The binder covers a beta-sheet face of an Lrp/AsnC family transcriptional regulator from the TACK group. Aromatic and aliphatic side chains lie across the strands, with polar and charged groups alongside them and on the neighboring loop and helix.

Target sequence: MPVSAYVFIRTSPGKARDVAKAVSGIEGVKSAHAVTGRFDVIAFVEVPDMAALGDLVLSKIHGVEGVSSSETSIAV

Starting 85-residue minibinder: SNMEKEALEGIEQLKKLDPKLGEKLQRFFDNPPEEDEEEKYLGIGPVIEMQVRLEEAGFSKERVKRMMKALAKVIFGVDLEIVDN

Backbone model:
């Protein structure tokens, strides 16, 4: 089975909508939305394995302008 | 309320497609986190996952959007801004 995860993202001020839109366009990201609270964007991702998850988060999601930090939780 | 009914409908439809995920959201609906910020955010992930499952099953994006917003607001007090693709 592929790996599913939630990625919780903090953005620069005022960037949540732009980041959510950009992140939702990344391969492996199934959905991403802006939220209120201690995170600004939450994404649901599906990837083939844990190595792909690391690459998606560290290379692609963090490559989006305005992403400050993220936390990843494996969906069970 | 109308939001509570919409939230429960989303859970019922999800249970038919993904019983484990549906029961997870049902437990949050039955026992909403009131003061625990960490518990709130743990519940939003499953709401976003629900979108994927319902849209894959053929539910309209608009119907799913209403269910997601209702669940996030009713259970967790969180405003979701849904990104349409």
């Amino acid at each position: 089975m592929p790996v599913s995860a939630y990625v919780f993202i903090r953005t620069s001020p005022g960037k949540a909508r732009d980041v959510a839109k950009a992140v939702s366009g990344i391969e492996g990201v199934k959905s991403a939305h802006a939220v209120t609270g201690r995170f600004d964007v939450i994404a649901f991702v599906e990837v083939p394995d844990m190595a792909a998850l690391g690459d998606l988060v560290l290379s692609k999601i963090h490559g989006v302008e305005g992403v400050s930090s993220s936390e990843t939780s494996i969906a069970v | 309320s109308n939001m509570e009914k919409e939230a429960l409908e989303g859970i019922e439809q999800l249970k038919k497609l993904d019983p484990k995920l549906g029961e997870k959201l049902q437990r949050f609906f039955d026992n909403p986190p009131e003061e625990d910020e960490e518990e709130k955010y743990l519940g939003i992930g499953p709401v976003i996952e629900m979108q994927v499952r319902l849209e894959e099953a053929g539910f309209s994006k608009e119907r799913v959007k209403r269910m997601m917003k209702a669940l996030a607001k009713v259970i967790f007090g969180v405003d979701l801004e849904i990104v349409d693709n």

The binder's third helix rests on target Tyr6, Phe8, His33, Ile42 and Phe44, while its C-terminal loop, or tail, runs beside target His33 through Thr36. Each variant is compared with the parent, the best design so far. All structures and binding effects here are computed, not measured.

## Positions 41 and 45

Problem: What do Tyr41→Ile and Gly45→Ala, both in helix 3, do to the starting design?

Solution: The predicted effect is positive, and this variant becomes the parent. Ile41 keeps the tyrosine's contacts with target Phe8, Arg38 and Phe39. Where glycine only grazes target Tyr6, Ala45 rests against Tyr6 and Phe8, and binder Glu38 gains a salt bridge to target Arg38. Alanine may fill a small gap and steady the helix, though the two mutations' effects cannot be separated.

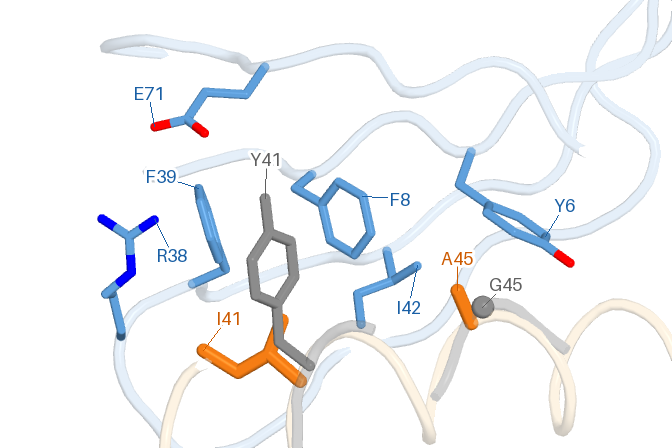
Tyr41→Ile and Gly45→Ala, with old side chains gray, new ones orange, and target residues including Tyr6, Phe8, Arg38 and Phe39 blue. In every panel, a dashed line is a polar contact in that particular model; the description keeps to bonds found in a majority of the models.

## Positions 78 and 85

Problem: How does the tail respond to Val78→Glu and Asn85→Gln?

Solution: The variant comes out ahead in the prediction, and both mutations carry forward. Glu78 hydrogen-bonds to target Thr36, which nonpolar valine only brushes. Gln85 gives up asparagine's hydrogen bond to target Ser24, so the new bond may outweigh the old.

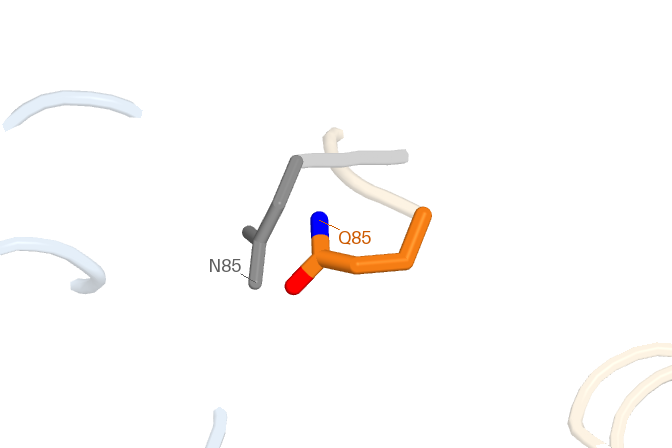
Asn85→Gln, with the old binder laid onto the new pose and no target residue near enough to draw.

## Positions 53 and 81

Problem: What follows from Arg53→Trp in helix 3 and Glu81→Tyr in the tail?

Solution: The calculation strongly disfavors the pair. Trp53 loses arginine's packing against target Phe44 and its salt bridge to target Glu46. Tyr81 still touches target Arg17 but cannot pair with its charge. Lost charge pairing is a likely cause.

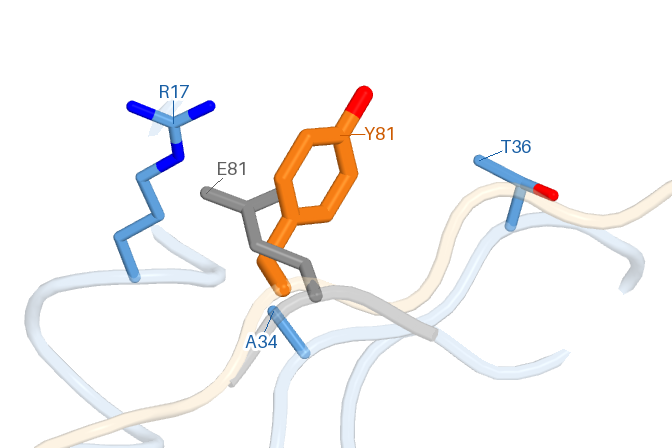
Glu81→Tyr beside target Arg17, Ala34 and Thr36.

## Positions 53 and 78

Problem: How do Arg53→Phe and Glu78→Asp fare?

Solution: They give a much poorer predicted binder. Phe53 holds neither target Phe44 nor Glu46. Asp78 keeps its charge but drops the hydrogen bond to target Thr36, perhaps because it is too short.

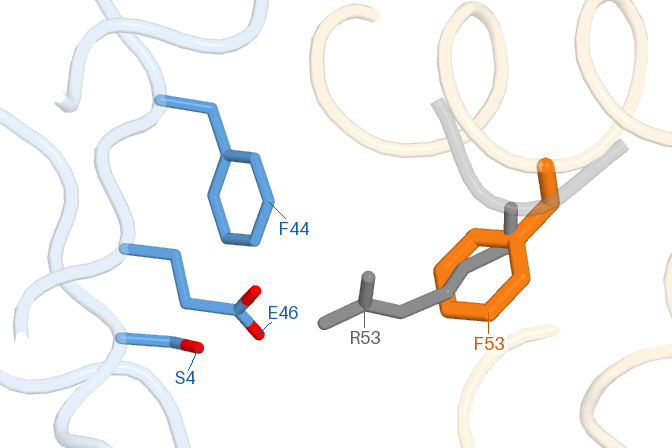
Arg53→Phe with target Ser4, Phe44 and Glu46.

## Positions 52 and 53

Problem: What happens with the helix 3 neighbors Val52→Ile and Arg53→His?

Solution: The predicted effect is strongly negative, with no reliable bound arrangement. In the parent, Val52 sits against target Lys30 and Phe44. Isoleucine might crowd them, while short, mostly neutral histidine seems a poor partner for target Glu46.

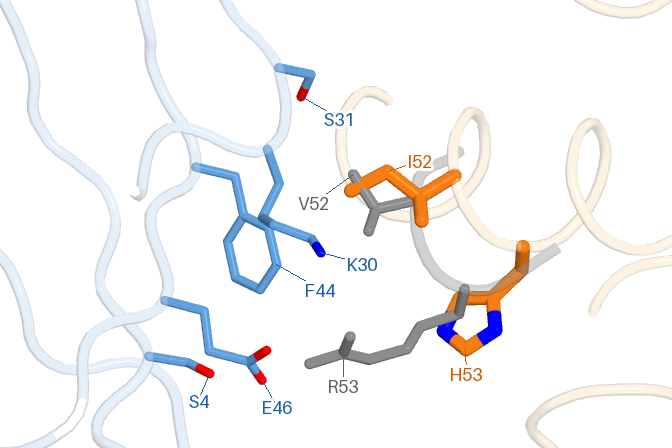
Val52→Ile and Arg53→His near target Lys30, Phe44 and Glu46.

## Positions 24 and 46

Problem: What about Lys24→Ala in helix 2 with Pro46→Ile in helix 3?

Solution: This variant falls far behind in the prediction, and its placement is uncertain. Both original residues merely skim target Tyr6, and Lys24 also grazes target Val76, so the contacts do not explain the loss.

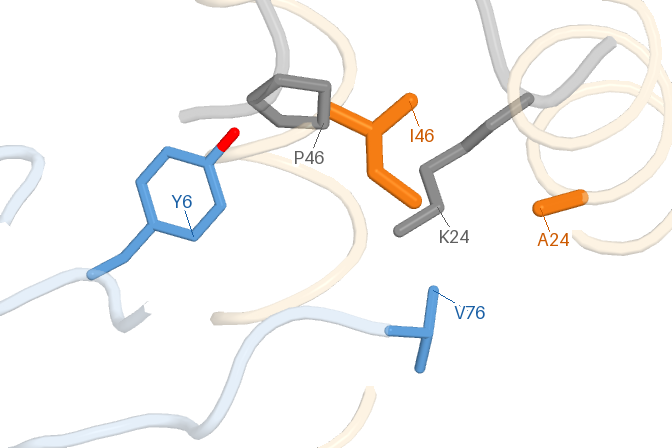
Lys24→Ala and Pro46→Ile with target Tyr6 and Val76.

## Positions 83 and 84

Problem: What do Val83→Tyr and Asp84→Ser do in the tail?

Solution: They are predicted to weaken binding. Residue 83 moves from target Ala20 and Lys21 to Arg17 and Ala34, while residue 84 remains peripheral. Binder Glu81 loses backbone hydrogen bonds to target His33 and Ala34, suggesting a displaced tail.

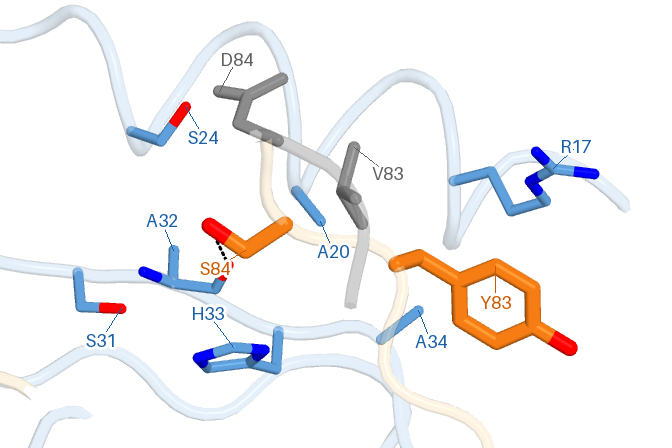
Val83→Tyr and Asp84→Ser near target Arg17, Ala20, His33 and Ala34.

## Positions 38 and 48

Problem: How does helix 3 take Glu38→Asp and Ile48→Tyr?

Solution: The pair is heavily disfavored by the calculation, which finds no dependable pose. The parent's Ile48 nestles against target His33 and Ile42, where tyrosine may be too bulky. Aspartate may also fall short of the salt bridge to target Arg38.

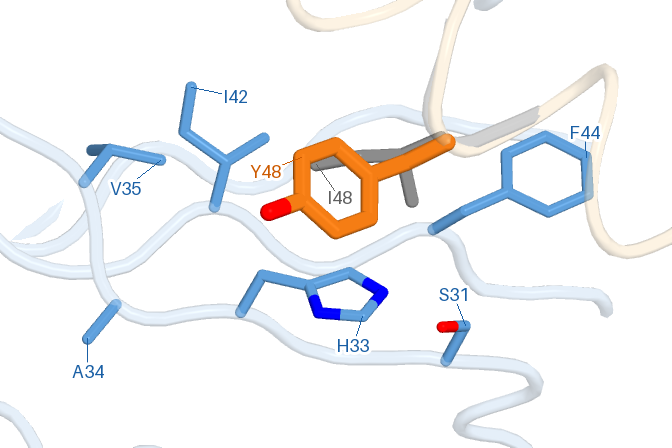
Ile48→Tyr laid onto the parent's pose, near target His33, Ile42 and Phe44.

## Positions 37 and 53

Problem: What comes of Glu37→Met and Arg53→Lys, both in helix 3?

Solution: Predicted binding is much weaker. Met37 loses glutamate's packing and hydrogen bond at target Arg38, and Lys53 makes no lasting contact with target Phe44 or Glu46. Positive charge alone seems insufficient to preserve arginine's contacts.

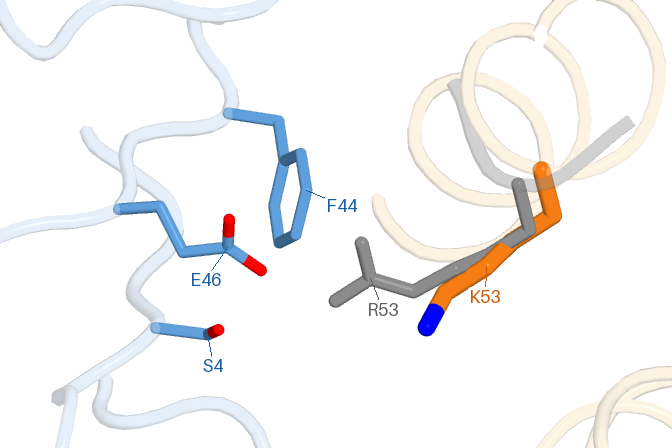
Arg53→Lys with target Ser4, Phe44 and Glu46.

## Positions 45 and 53

Problem: Where do Ala45→Met and Arg53→Tyr leave the design?

Solution: It comes out far behind in the prediction, without a trustworthy pose. Methionine may overfill alanine's space against target Tyr6 and Phe8, and tyrosine cannot form a salt bridge with target Glu46.

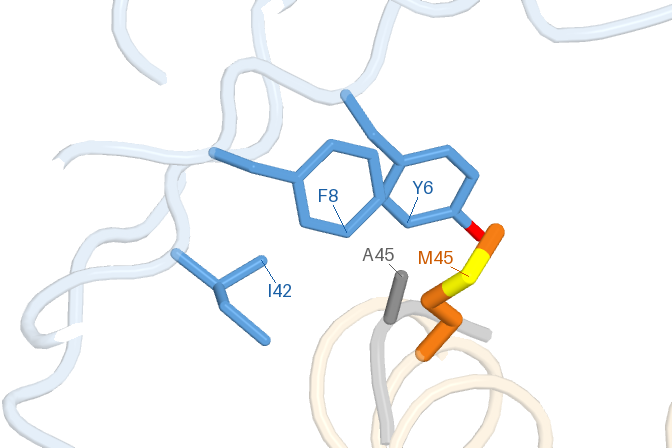
Ala45→Met beside target Tyr6, Phe8 and Ile42.

## Positions 48 and 78

Problem: What is the effect of Ile48→Leu with Glu78→Pro?

Solution: The predicted effect is sharply negative. Leu48 retains target His33 and Ile42 and adds Ala43, but Pro78 loses the hydrogen bond to target Thr36. Binder Glu81 trades its salt bridge with target Arg17 for backbone bonds to Thr36, so tail rearrangement may contribute.

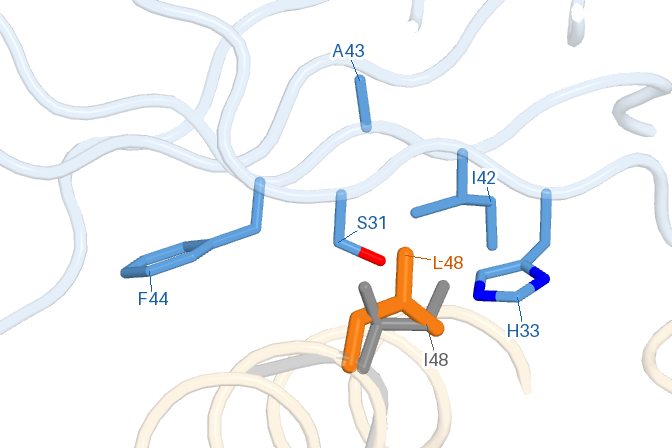
Ile48→Leu among target His33, Ile42 and Ala43.

## Positions 45 and 53 again

Problem: What if the reversion Ala45→Gly accompanies Arg53→Lys?

Solution: The result is a poorer predicted binder with a shifted pose. Gly45 loses target Phe8 and scarcely reaches Tyr6, while Lys53 again lets go of target Phe44 and Glu46. Either loss could matter.

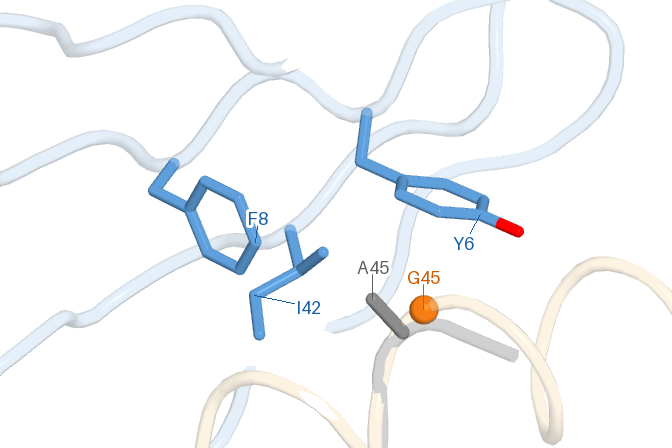
Ala45→Gly beside target Tyr6, Phe8 and Ile42.

## Positions 48 and 52

Problem: How do Ile48→Phe and Val52→Ile compare with the parent?

Solution: They are strongly disfavored by the calculation, and no convincing complex emerges. Both enlarge side chains that already meet the target sheet, at His33 and Ile42 and at Lys30 and Phe44 respectively, so crowding is plausible.

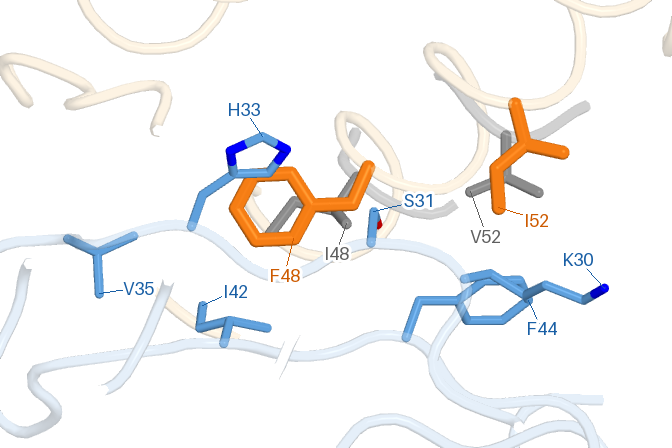
Ile48→Phe and Val52→Ile with target Lys30, His33, Ile42 and Phe44.

## Positions 45 and 81

Problem: What results from Ala45→Val and Glu81→Ser?

Solution: Binding is predicted to weaken greatly, leaving the pose unresolved. Branched valine may fit poorly against target Tyr6 and Phe8, and serine lacks the charge that pairs Glu81 with target Arg17.

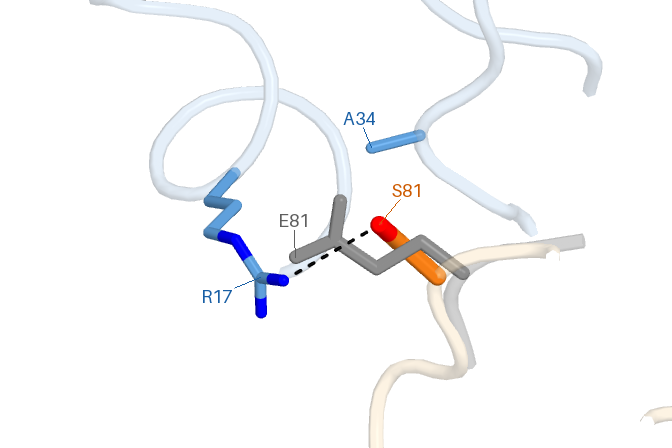
Glu81→Ser near target Arg17 and Ala34.

## Positions 51 and 81

Problem: How do Gln51→Glu in helix 3 and Glu81→Ile in the tail fare?

Solution: The calculation favors this variant, which becomes the parent. Glu51 keeps glutamine's hydrogen bonds to target Ser31 and His33 and adds packing against His33. Ile81 gives up the salt bridge to target Arg17, and its backbone pairs with target Thr36 instead of Ala34. A carboxylate may suit the serine and histidine donors, but neither mutation is tested alone.

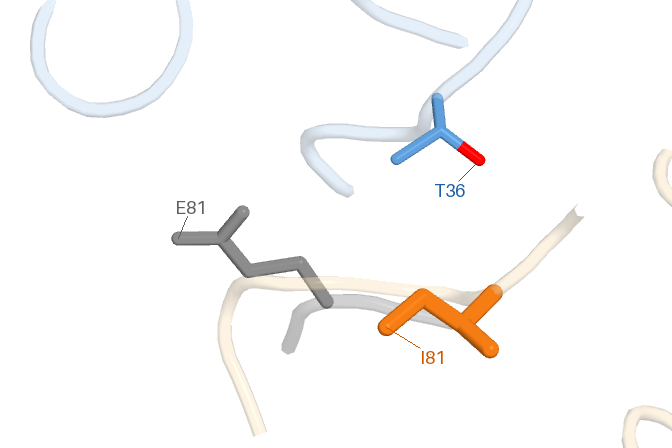
Glu81→Ile beside target Thr36, with the old binder laid onto the new pose.

## Positions 24 and 45

Problem: What do Lys24→Leu and Ala45→Ile do to this parent?

Solution: They make a far poorer predicted binder. Leu24 loses a glancing contact with target Tyr6. Ile45 still meets target Tyr6 and Phe8, but binder Ile48 leaves target His33, and binder Glu49 and Arg53 leave target Phe44. The larger side chain at 45 may lever the helix away.

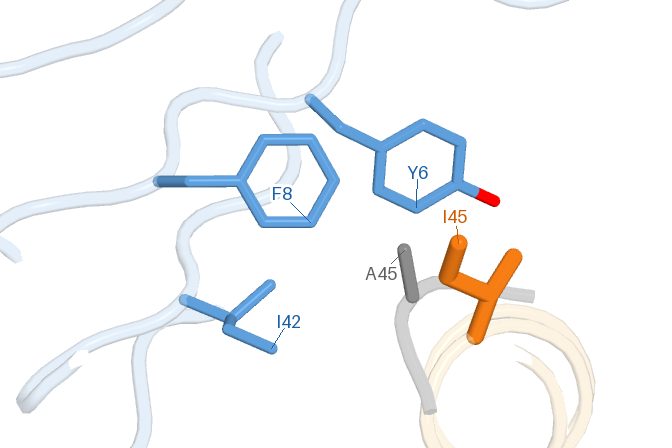
Ala45→Ile beside target Tyr6, Phe8 and Ile42.

## Positions 48 and 81

Problem: What happens with Ile48→Ala and Ile81→Leu?

Solution: The variant lands far behind in the prediction. Ala48 seems too small to maintain packing against target His33 and Ile42, and Leu81 loses the backbone pairing with target Thr36. Binder Glu56 also loses its salt bridge to target Lys30.

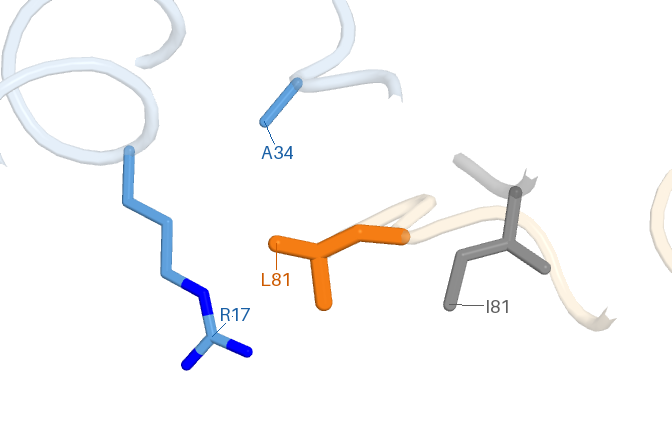
Ile81→Leu near target Arg17 and Ala34, with the old binder laid onto the new pose.

## What this target wants

The best design carries Tyr41→Ile, Gly45→Ala, Gln51→Glu, Val78→Glu, Glu81→Ile and Asn85→Gln. It is a far better predicted binder than the start, with a confidently modelled interface.

Final sequence: SNMEKEALEGIEQLKKLDPKLGEKLQRFFDNPPEEDEEEKILGIAPVIEMEVRLEEAGFSKERVKRMMKALAKVIFGEDLIIVDQ

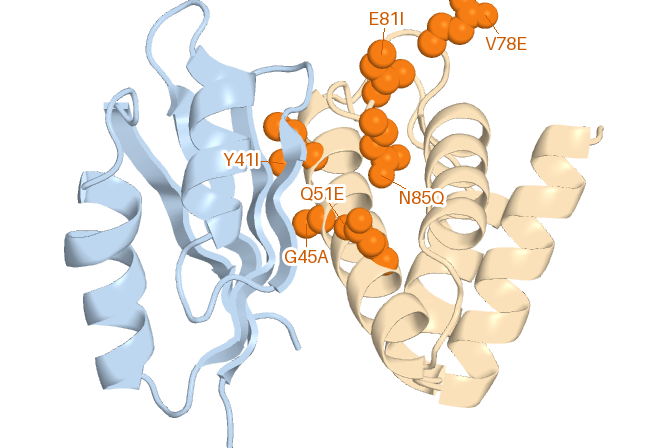
The final complex, with the target pale blue, the binder pale orange and side chains that differ from the start as orange spheres.

The predictions favor compact nonpolar side chains along helix 3: Ile41 against target Phe8 and Arg38, Ile44 against Ile42, Ala45 against Tyr6 and Phe8, Ile48 against His33 and Ile42, and Val52 against Lys30 and Phe44. Around them, they favor matched polar partners. Binder Glu38, Arg53 and Glu56 form salt bridges with target Arg38, Glu46 and Lys30 respectively, while Glu49 hydrogen-bonds to target Tyr6 and Glu51 to target Ser31 and His33.

The favored tail pairs through its backbone, Ile81 with target Thr36 and Val83 with target Ala34, and needs no salt bridge to target Arg17.

Because mutations come in pairs, single-position rules remain inferences. Still, the predictions argue against replacing binder Arg53 or Ile48, moving away from alanine at 45, or enlarging Val52, since every variant that does so falls behind its parent.